Mutating an antibody Fv against a mycobacterial DNA-binding protein

The starting design is an antibody Fv that sits against one helix and the adjoining loops of its target, a DNA-binding protein from Mycobacteriaceae. All structures and changes in binding described here are computational predictions, and none was checked by measurement. Residues are numbered sequentially along each chain, not by an antibody scheme.

Target: MTHSPEYESLKHASNRTGISVWTLREKIASGELRAYRFSDKPGAAIRVRRVDVDALFKPVIPDTIYAGQRRK

Starting design: VH: EVQLVESGGGLVQPGGSLRLSCAASGFTVGDYAIHWVRQAPGKGLEWVASIAVFIDLISYADSVKGRFTISADTSKNTAYLQMNSLRAEDTAVYYCARVSYRYTPSSGWVPVLDYWGQGTLVTVSS VL: DIQMTQSPSSLSASVGDRVTITCRASQSISNKLAWYQQKPGKAPKLLIYSASSLQSGVPSRFSGSRSGTDFTLTISSLQPEDFATYYCQQSYKFPRVTFGQGTKVEIK

Here is the predicted structure of the unmutated complex.
Amino acid sequence: MTHSPEYESLKHASNRTGISVWTLREKIASGELRAYRFSDKPGAAIRVRRVDVDALFKPVIPDTIYAGQRRK
Amino acid sequence: EVQLVESGGGLVQPGGSLRLSCAASGFTVGDYAIHWVRQAPGKGLEWVASIAVFIDLISYADSVKGRFTISADTSKNTAYLQMNSLRAEDTAVYYCARVSYRYTPSSGWVPVLDYWGQGTLVTVSS
Amino acid sequence: DIQMTQSPSSLSASVGDRVTITCRASQSISNKLAWYQQKPGKAPKLLIYSASSLQSGVPSRFSGSRSGTDFTLTISSLQPEDFATYYCQQSYKFPRVTFGQGTKVEIK
């Protein structure tokens, strides 16, 4: 049984989605993407939630326009 | 209490250099983005640069890119603005400001510049 | 770059007057606009964020609104301590922000 991590590094998110690390940093700065630390120590690596990164993608045409189409 | 104190301003000739400091207290510089915003005498506010150590993000206004360098020393809880190749049009009061986030139902988390220092004057004159 | 155009550049008003300041964005910026107050010799102070949300500690006579790319700061009843310059600021391209040129409010 495979299980996707809930939290991932910016590099992993970038490789997985094609969004550049610099764009992910800008989305964090703007508040569009939440960042988390797994440690209280200064300089601790940050992580983002996989579902929050995926939510940055928006359909070009809303799904409601495709209401007659079947999706598998 | 959150405070920001700028220092390092002064009189310098065109082409010269200065380093500004933004000493923070009441919060950790590595956990918040810091912006530099300047104001020429009798003029409006102009964003200069930002640093967010926690996400390794640095940004510059086009007017200063290549001449100014923003940095932070988390062990001293201080941000810096190194200004090189200074020009008369760089004459301004330089403020540093902290970024924090506010939640709104309509927009989610939005960034604000909630605390500002009192500024340090840089004069670039022949 | 997103340009923010404020009007008027200055105004004079009496205590008790309703004052309206306008800021227009050169493109859509959603609600991503803040208002700042600056008194002479002092740093700017945040008044309003997200177009209409009042910052903690700011008097309720201040309000903000949006219509498309036009944003308005209103002071419902001007007080002597409201003599200041007011700036709008877009946050749509944060961290790359831009400010309006400012509106100076003078008390008669």

Along the target helix, heavy-chain Ile55, Asp56 and Leu57 of CDR-H2 surround Arg25, while heavy-chain Pro111 and light-chain Phe94 rest on Ser30. Heavy-chain Tyr101 meets the helix end at target Ala29 and Gly31. In the target's loops, Arg34 lies against heavy-chain Trp109, and Arg37 pairs with heavy-chain Asp31.

The first mutant is heavy-chain F54W/I55D. Phe54 only grazes target Ile28, Arg37 and Ile46, whereas Ile55 packs against target Arg25, Ile28 and Ala29 and makes a backbone hydrogen bond to Arg25. The pair is predicted to be strongly deleterious, and no reliable pose emerges. Placing a charge against nonpolar side chains is a plausible cause.

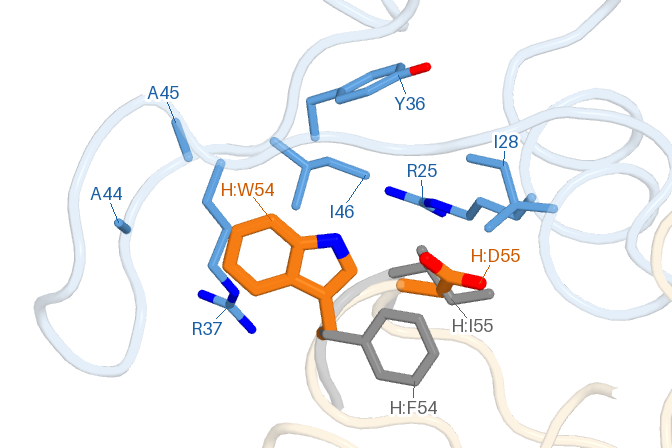
Heavy-chain F54W/I55D overlaid on the earlier pose near target Arg25, Ile28 and Ile46, with old side chains gray, new ones orange and target residues blue. Here and below, any dashes link polar atoms that lie close in one sampled model; a bond that most other predictions lack is treated as absent in the text.

Heavy-chain I55Q/D56Y replaces the same isoleucine along with Asp56, which forms a salt bridge with target Arg25. This mutant is far inferior by the score and cannot be placed with confidence. Glutamine is more polar than isoleucine and tyrosine lacks the charge, so either could be responsible.

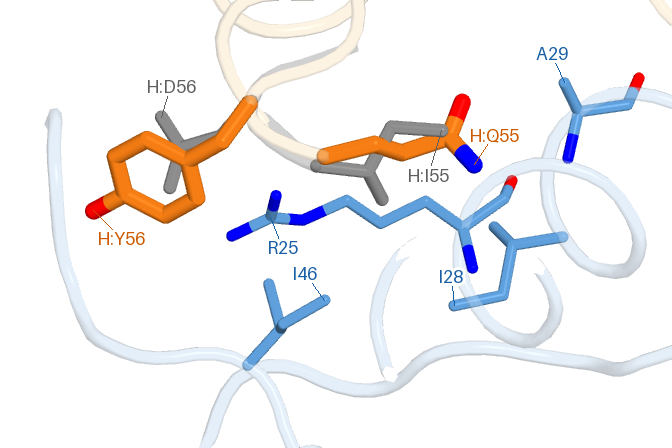
Heavy-chain I55Q/D56Y overlaid on the earlier pose near target Arg25, Ile28 and Ala29.

In heavy-chain F54I/Y101H, the lightly engaged Phe54 changes together with Tyr101, which packs on target Ala29 and Gly31 and hydrogen-bonds to the Ala29 backbone. The combination is predicted to be deleterious. Its pose is uncertain, so contacts cannot show which mutation is at fault.

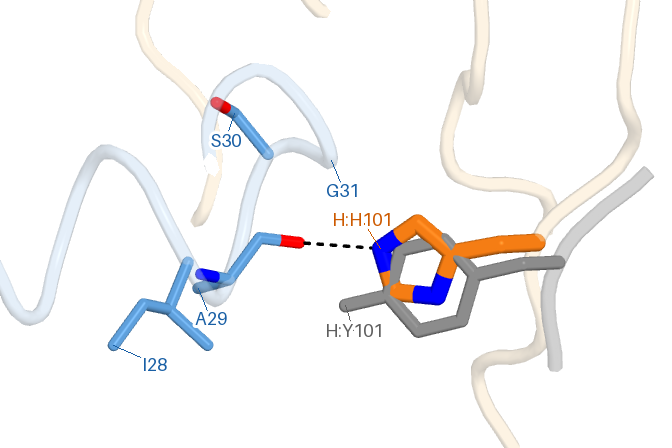
Heavy-chain Y101H beside target Ile28, Ala29, Ser30 and Gly31.

Heavy-chain D31L/L57D/P111V alters the Asp31 salt bridge to target Arg37, the packing of Leu57 on target Arg25 and Glu26, and the Pro111 contact with target Ser30. The predicted effect is severely deleterious, with no dependable pose. Among several possible causes, the new aspartate may be repelled by Glu26.

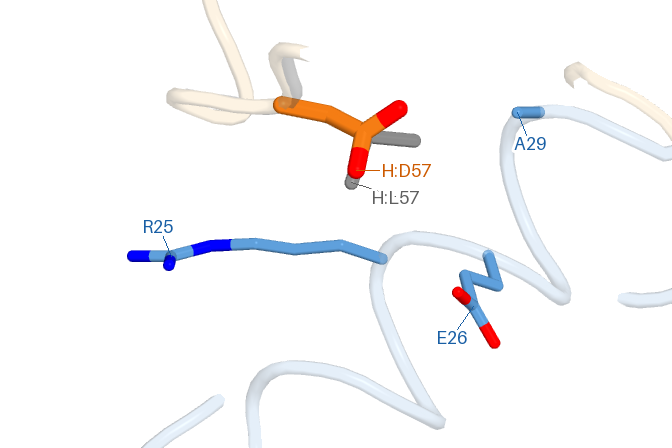
Heavy-chain L57D overlaid on the earlier pose near target Arg25, Glu26 and Ala29.

Heavy-chain D31W/F54Y also removes the salt bridge to target Arg37, and adds a hydroxyl to the ring that brushes target Ile28 and Ile46. The pair is predicted to be beneficial and becomes the running best. Trp31 packs against target Arg37, Ala44 and Ile46 and hydrogen-bonds to the target's Asp40 backbone, while Tyr54 remains marginal. A broad indole covering arginine and nonpolar neighbors may outweigh an exposed ion pair, although the two mutations are not separated.

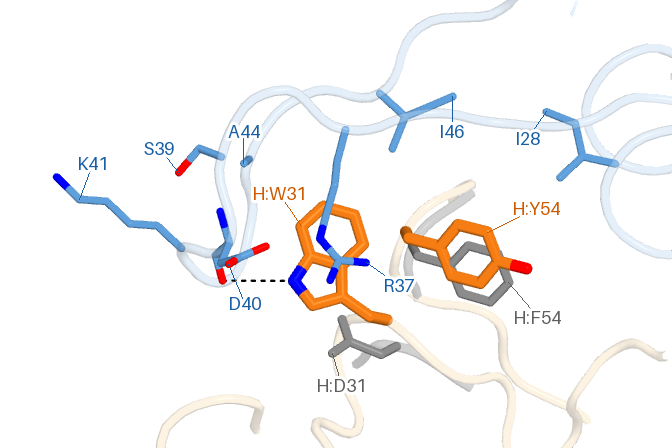
Heavy-chain D31W/F54Y among target Ile28, Arg37, Asp40, Ala44 and Ile46.

On this new background, heavy-chain D56N/Y101P changes the partner of target Arg25 and the tyrosine that now hydrogen-bonds to the backbone of both Ile28 and Ala29 in the target. The mutant is much inferior by the score, and its placement is unresolved. Asparagine keeps aspartate's shape without its charge, and proline cannot donate a hydrogen bond, so both interactions probably suffer.

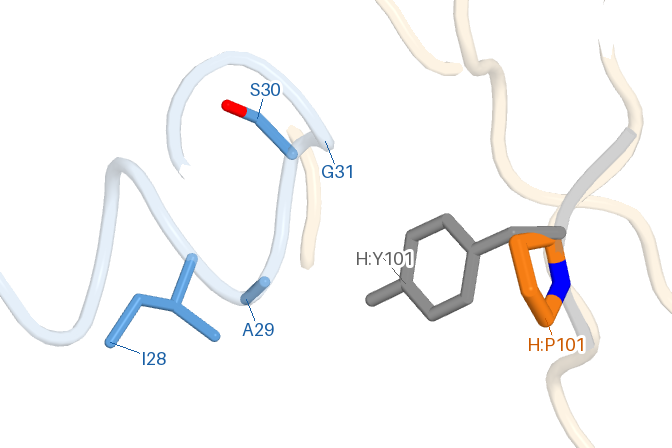
Heavy-chain Y101P overlaid on the earlier pose near target Ile28, Ala29 and Gly31.

Heavy-chain Y54T with light-chain F94D replaces two rings that make only glancing contact, the former with target Ile28 and Ile46, the latter with target Ala29 and Ser30. Together they are predicted to be highly deleterious, leaving no trustworthy pose. Such light contacts hardly explain the loss, though aspartate may be poorly solvated against the helix.

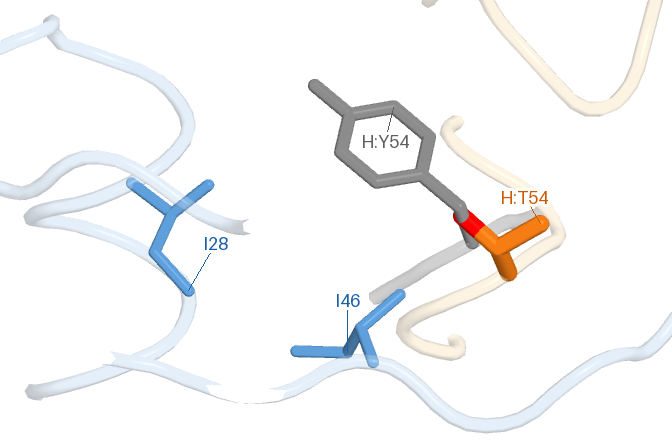
Heavy-chain Y54T overlaid on the earlier pose near target Ile28 and Ile46.

Heavy-chain I55L/D56F/Y101S changes three residues that hold the target helix from Arg25 to Gly31. By the score it falls far below the running best. Leu55 keeps the backbone hydrogen bond and packs on target Ile28 and Ala29, but no longer on Arg25. Phe56 lies against that arginine without pairing with its charge, and Ser101 makes no lasting contact. The lost polar interactions probably contribute.

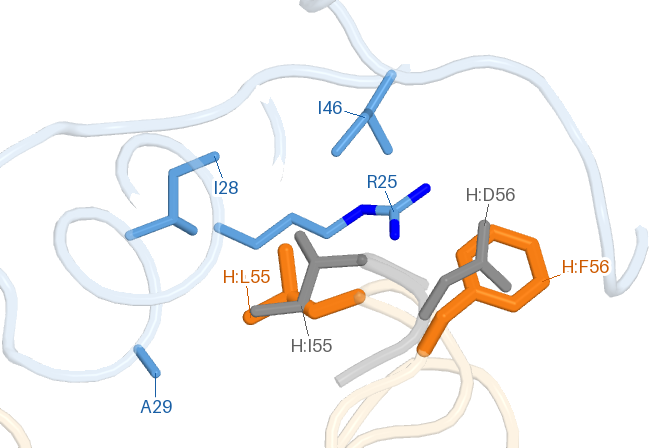
Heavy-chain I55L/D56F beside target Arg25, Ile28 and Ala29.

Heavy-chain Y54H/I55H/W109Q replaces the two residues near target Ile28 and the tryptophan that packs on target Arg34. The set is predicted to be strongly deleterious and yields no credible pose. All three mutations reduce hydrophobic surface, which may be the shared problem.

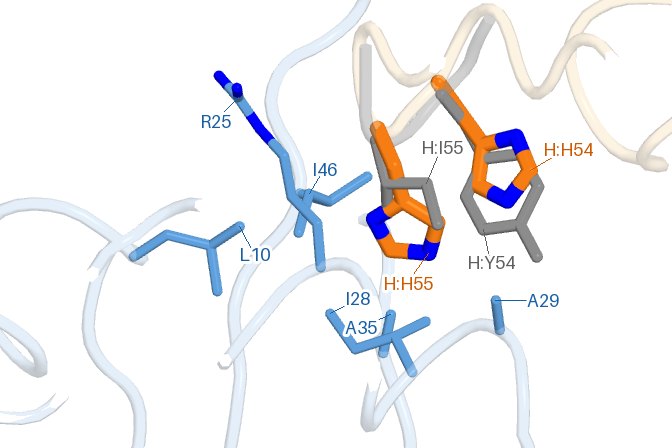
Heavy-chain Y54H/I55H overlaid on the earlier pose near target Arg25, Ile28 and Ile46.

Heavy-chain I55V/L57I/W109L keeps all three sites nonpolar. Here Ile55 touches target Arg25, Ile28 and Ala29, Leu57 touches target Trp22, Arg25 and Glu26, and Trp109 touches target Arg34. The mutant is far inferior by the score, without a reliable pose. Hydrophobicity alone seems insufficient, and side-chain size or branching may matter too.

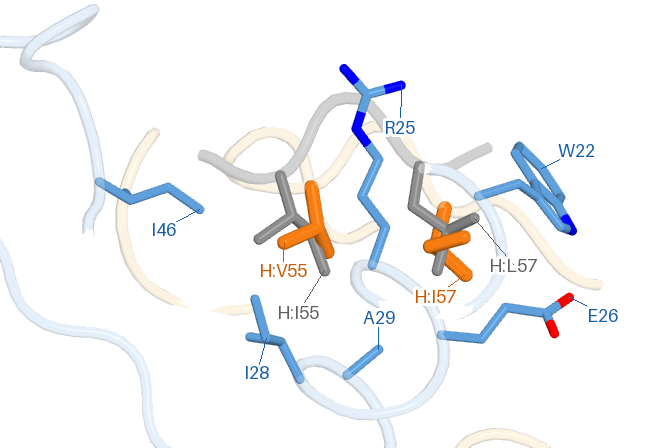
Heavy-chain I55V/L57I near target Trp22, Arg25, Glu26 and Ile28.

Heavy-chain W31Q/P111Q with light-chain F94Y replaces the indole lying across target Arg37, Ala44 and Ile46 and both residues beside target Ser30. The prediction is again severely deleterious, and the pose is uncertain. Glutamine probably cannot match the indole's coverage, but losing the proline could also disturb CDR-H3.

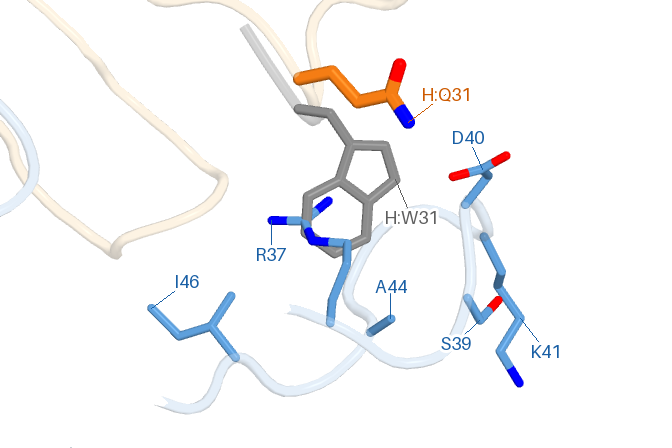
Heavy-chain W31Q near target Arg37, Asp40, Ala44 and Ile46.

Heavy-chain A33I/Y101H enlarges an alanine that has no persistent target contact and revisits the tyrosine at the end of the target helix. This mutant is superior by the score and becomes the running best. Ile33 reaches target Ala29, and His101 keeps the hydrogen bond to that residue's backbone. Heavy-chain Trp109 gains target Gly31, while heavy-chain Trp31 loses its bond to target Asp40. Isoleucine plausibly fills a gap. Since Y101H also appeared in an inferior mutant, its value may depend on the accompanying mutations.

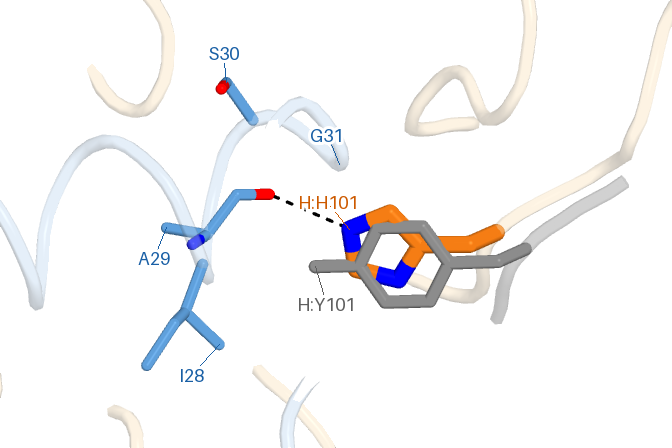
Heavy-chain Y101H against target Ile28, Ala29, Ser30 and Gly31.

Heavy-chain Y54E/D56S with light-chain F94M changes the ring skimming target Ile28 and Ile46, the salt bridge to target Arg25, and the ring now packed on target Ala29 and Ser30. The result is predicted to be strongly deleterious. Met94 preserves its site's contacts, but Glu54 and Ser56 only brush the target. Heavy-chain Ile55 loses its packing on target Arg25 and Ala29, and heavy-chain Trp31 trades target Ala44 for Asp40. Without the salt bridge, CDR-H2 may sit more loosely.

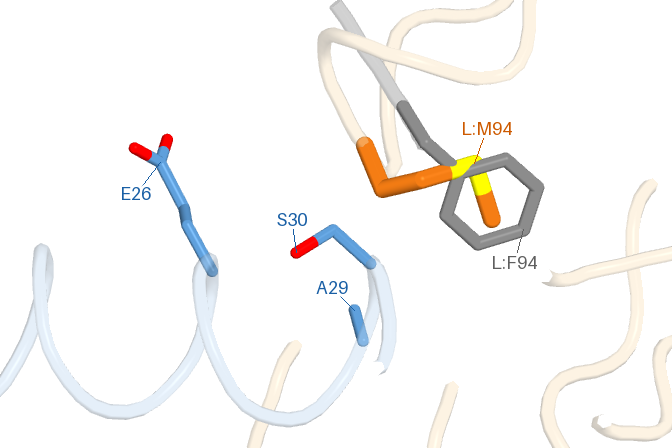
Light-chain F94M beside target Glu26, Ala29 and Ser30.

Heavy-chain L57M with light-chain F94V replaces the leucine on target Arg25 and Glu26 and the phenylalanine on target Ala29 and Ser30. The pair is predicted to be neutral, so the running best stands. Met57 keeps Arg25 and exchanges Glu26 for Ala29, while Val94 retains both contacts. The light-chain site apparently does not require a ring.

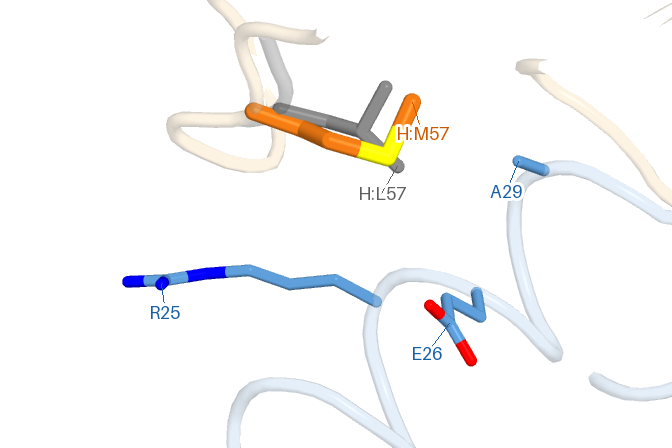
Heavy-chain L57M beside target Arg25, Glu26 and Ala29.

Heavy-chain W31D/L57E/H101Y restores two starting residues, in place of the indole on target Arg37 and the histidine bonded to target Ala29, and puts an acid where leucine meets target Arg25 and Glu26. It is far inferior by the score and has no well-defined pose. Repulsion from Glu26 is again possible, but the reversions confound that reading.

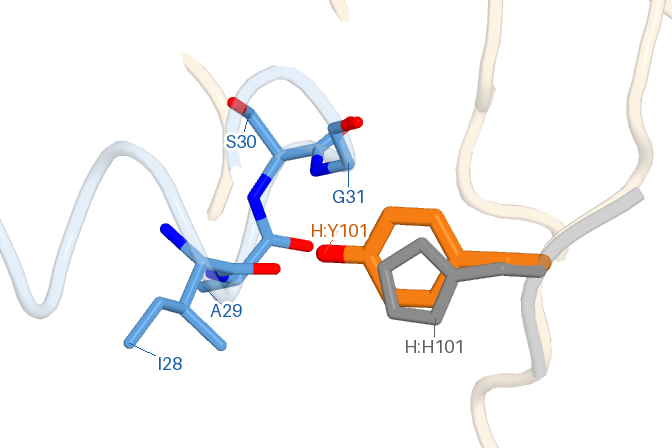
Heavy-chain H101Y overlaid on the earlier pose near target Ile28, Ala29 and Gly31.

Heavy-chain S100D with light-chain K32R/F94V changes a serine and a lysine that lack stable target contacts, plus the phenylalanine on target Ala29 and Ser30. The combination is predicted to be beneficial and is carried forward. Arg32 hydrogen-bonds to the target's Ser30 backbone, Val94 keeps the packing, and Asp100 still makes no regular contact. Heavy-chain His101 gains a bond to the target's Ile28 backbone, while heavy-chain Ile55 and Leu57 lose target Ala29 and Glu26, respectively. Arginine's longer reach may help satisfy a carbonyl at the helix end, though no mutant isolates it.

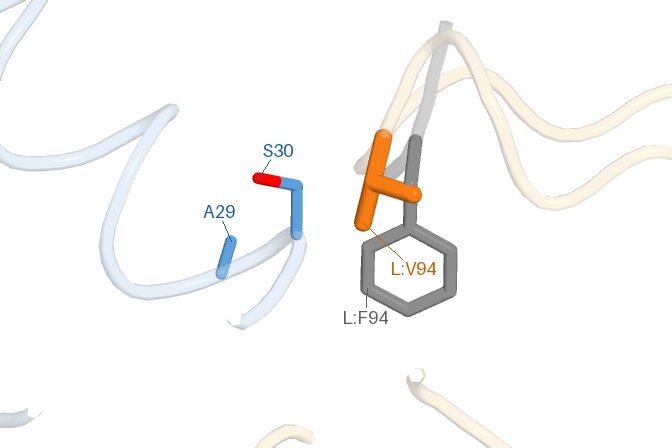
Light-chain F94V beside target Ala29 and Ser30.

This mutant is the best overall, carrying heavy-chain D31W/A33I/F54Y/S100D/Y101H and light-chain K32R/F94V. It is far superior to the starting design by the score, although its predicted interface is only moderately confident.

Final design: VH: EVQLVESGGGLVQPGGSLRLSCAASGFTVGWYIIHWVRQAPGKGLEWVASIAVYIDLISYADSVKGRFTISADTSKNTAYLQMNSLRAEDTAVYYCARVDHRYTPSSGWVPVLDYWGQGTLVTVSS VL: DIQMTQSPSSLSASVGDRVTITCRASQSISNRLAWYQQKPGKAPKLLIYSASSLQSGVPSRFSGSRSGTDFTLTISSLQPEDFATYYCQQSYKVPRVTFGQGTKVEIK

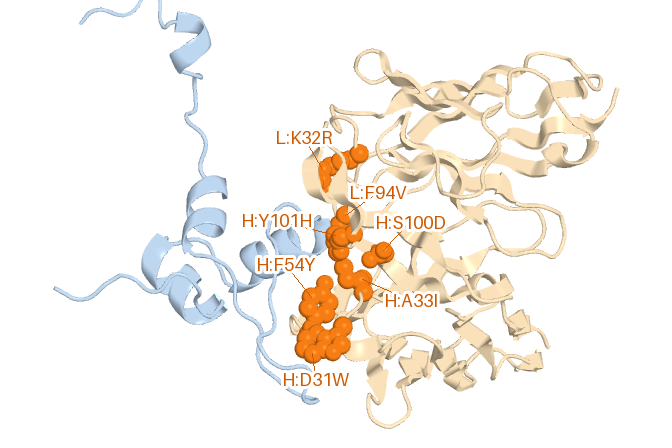
The final complex, with the target pale blue, the binder pale orange and side chains that differ from the start as orange spheres.

For this target, the predictions favor a binder that surrounds Arg25 with isoleucine at heavy-chain 55, aspartate at 56 and leucine or methionine at 57. They favor tryptophan at heavy-chain 31 over target Arg37 and Ile46, with tyrosine at 54 alongside, and retention of heavy-chain Trp109 and Pro111 against target Arg34 and Ser30. Target Ala29 suits nonpolar neighbors, such as isoleucine at heavy-chain 33 and valine or phenylalanine at light-chain 94. The backbone at the helix end suits hydrogen-bond donors, here heavy-chain His101 and light-chain Arg32.

The predictions disfavor mutants that replace heavy-chain Ile55 or Asp56, put an acid at heavy-chain 57 near target Glu26, or give up the ring at heavy-chain 54 or 101. Because every mutant combines mutations, each single-position preference remains an inference.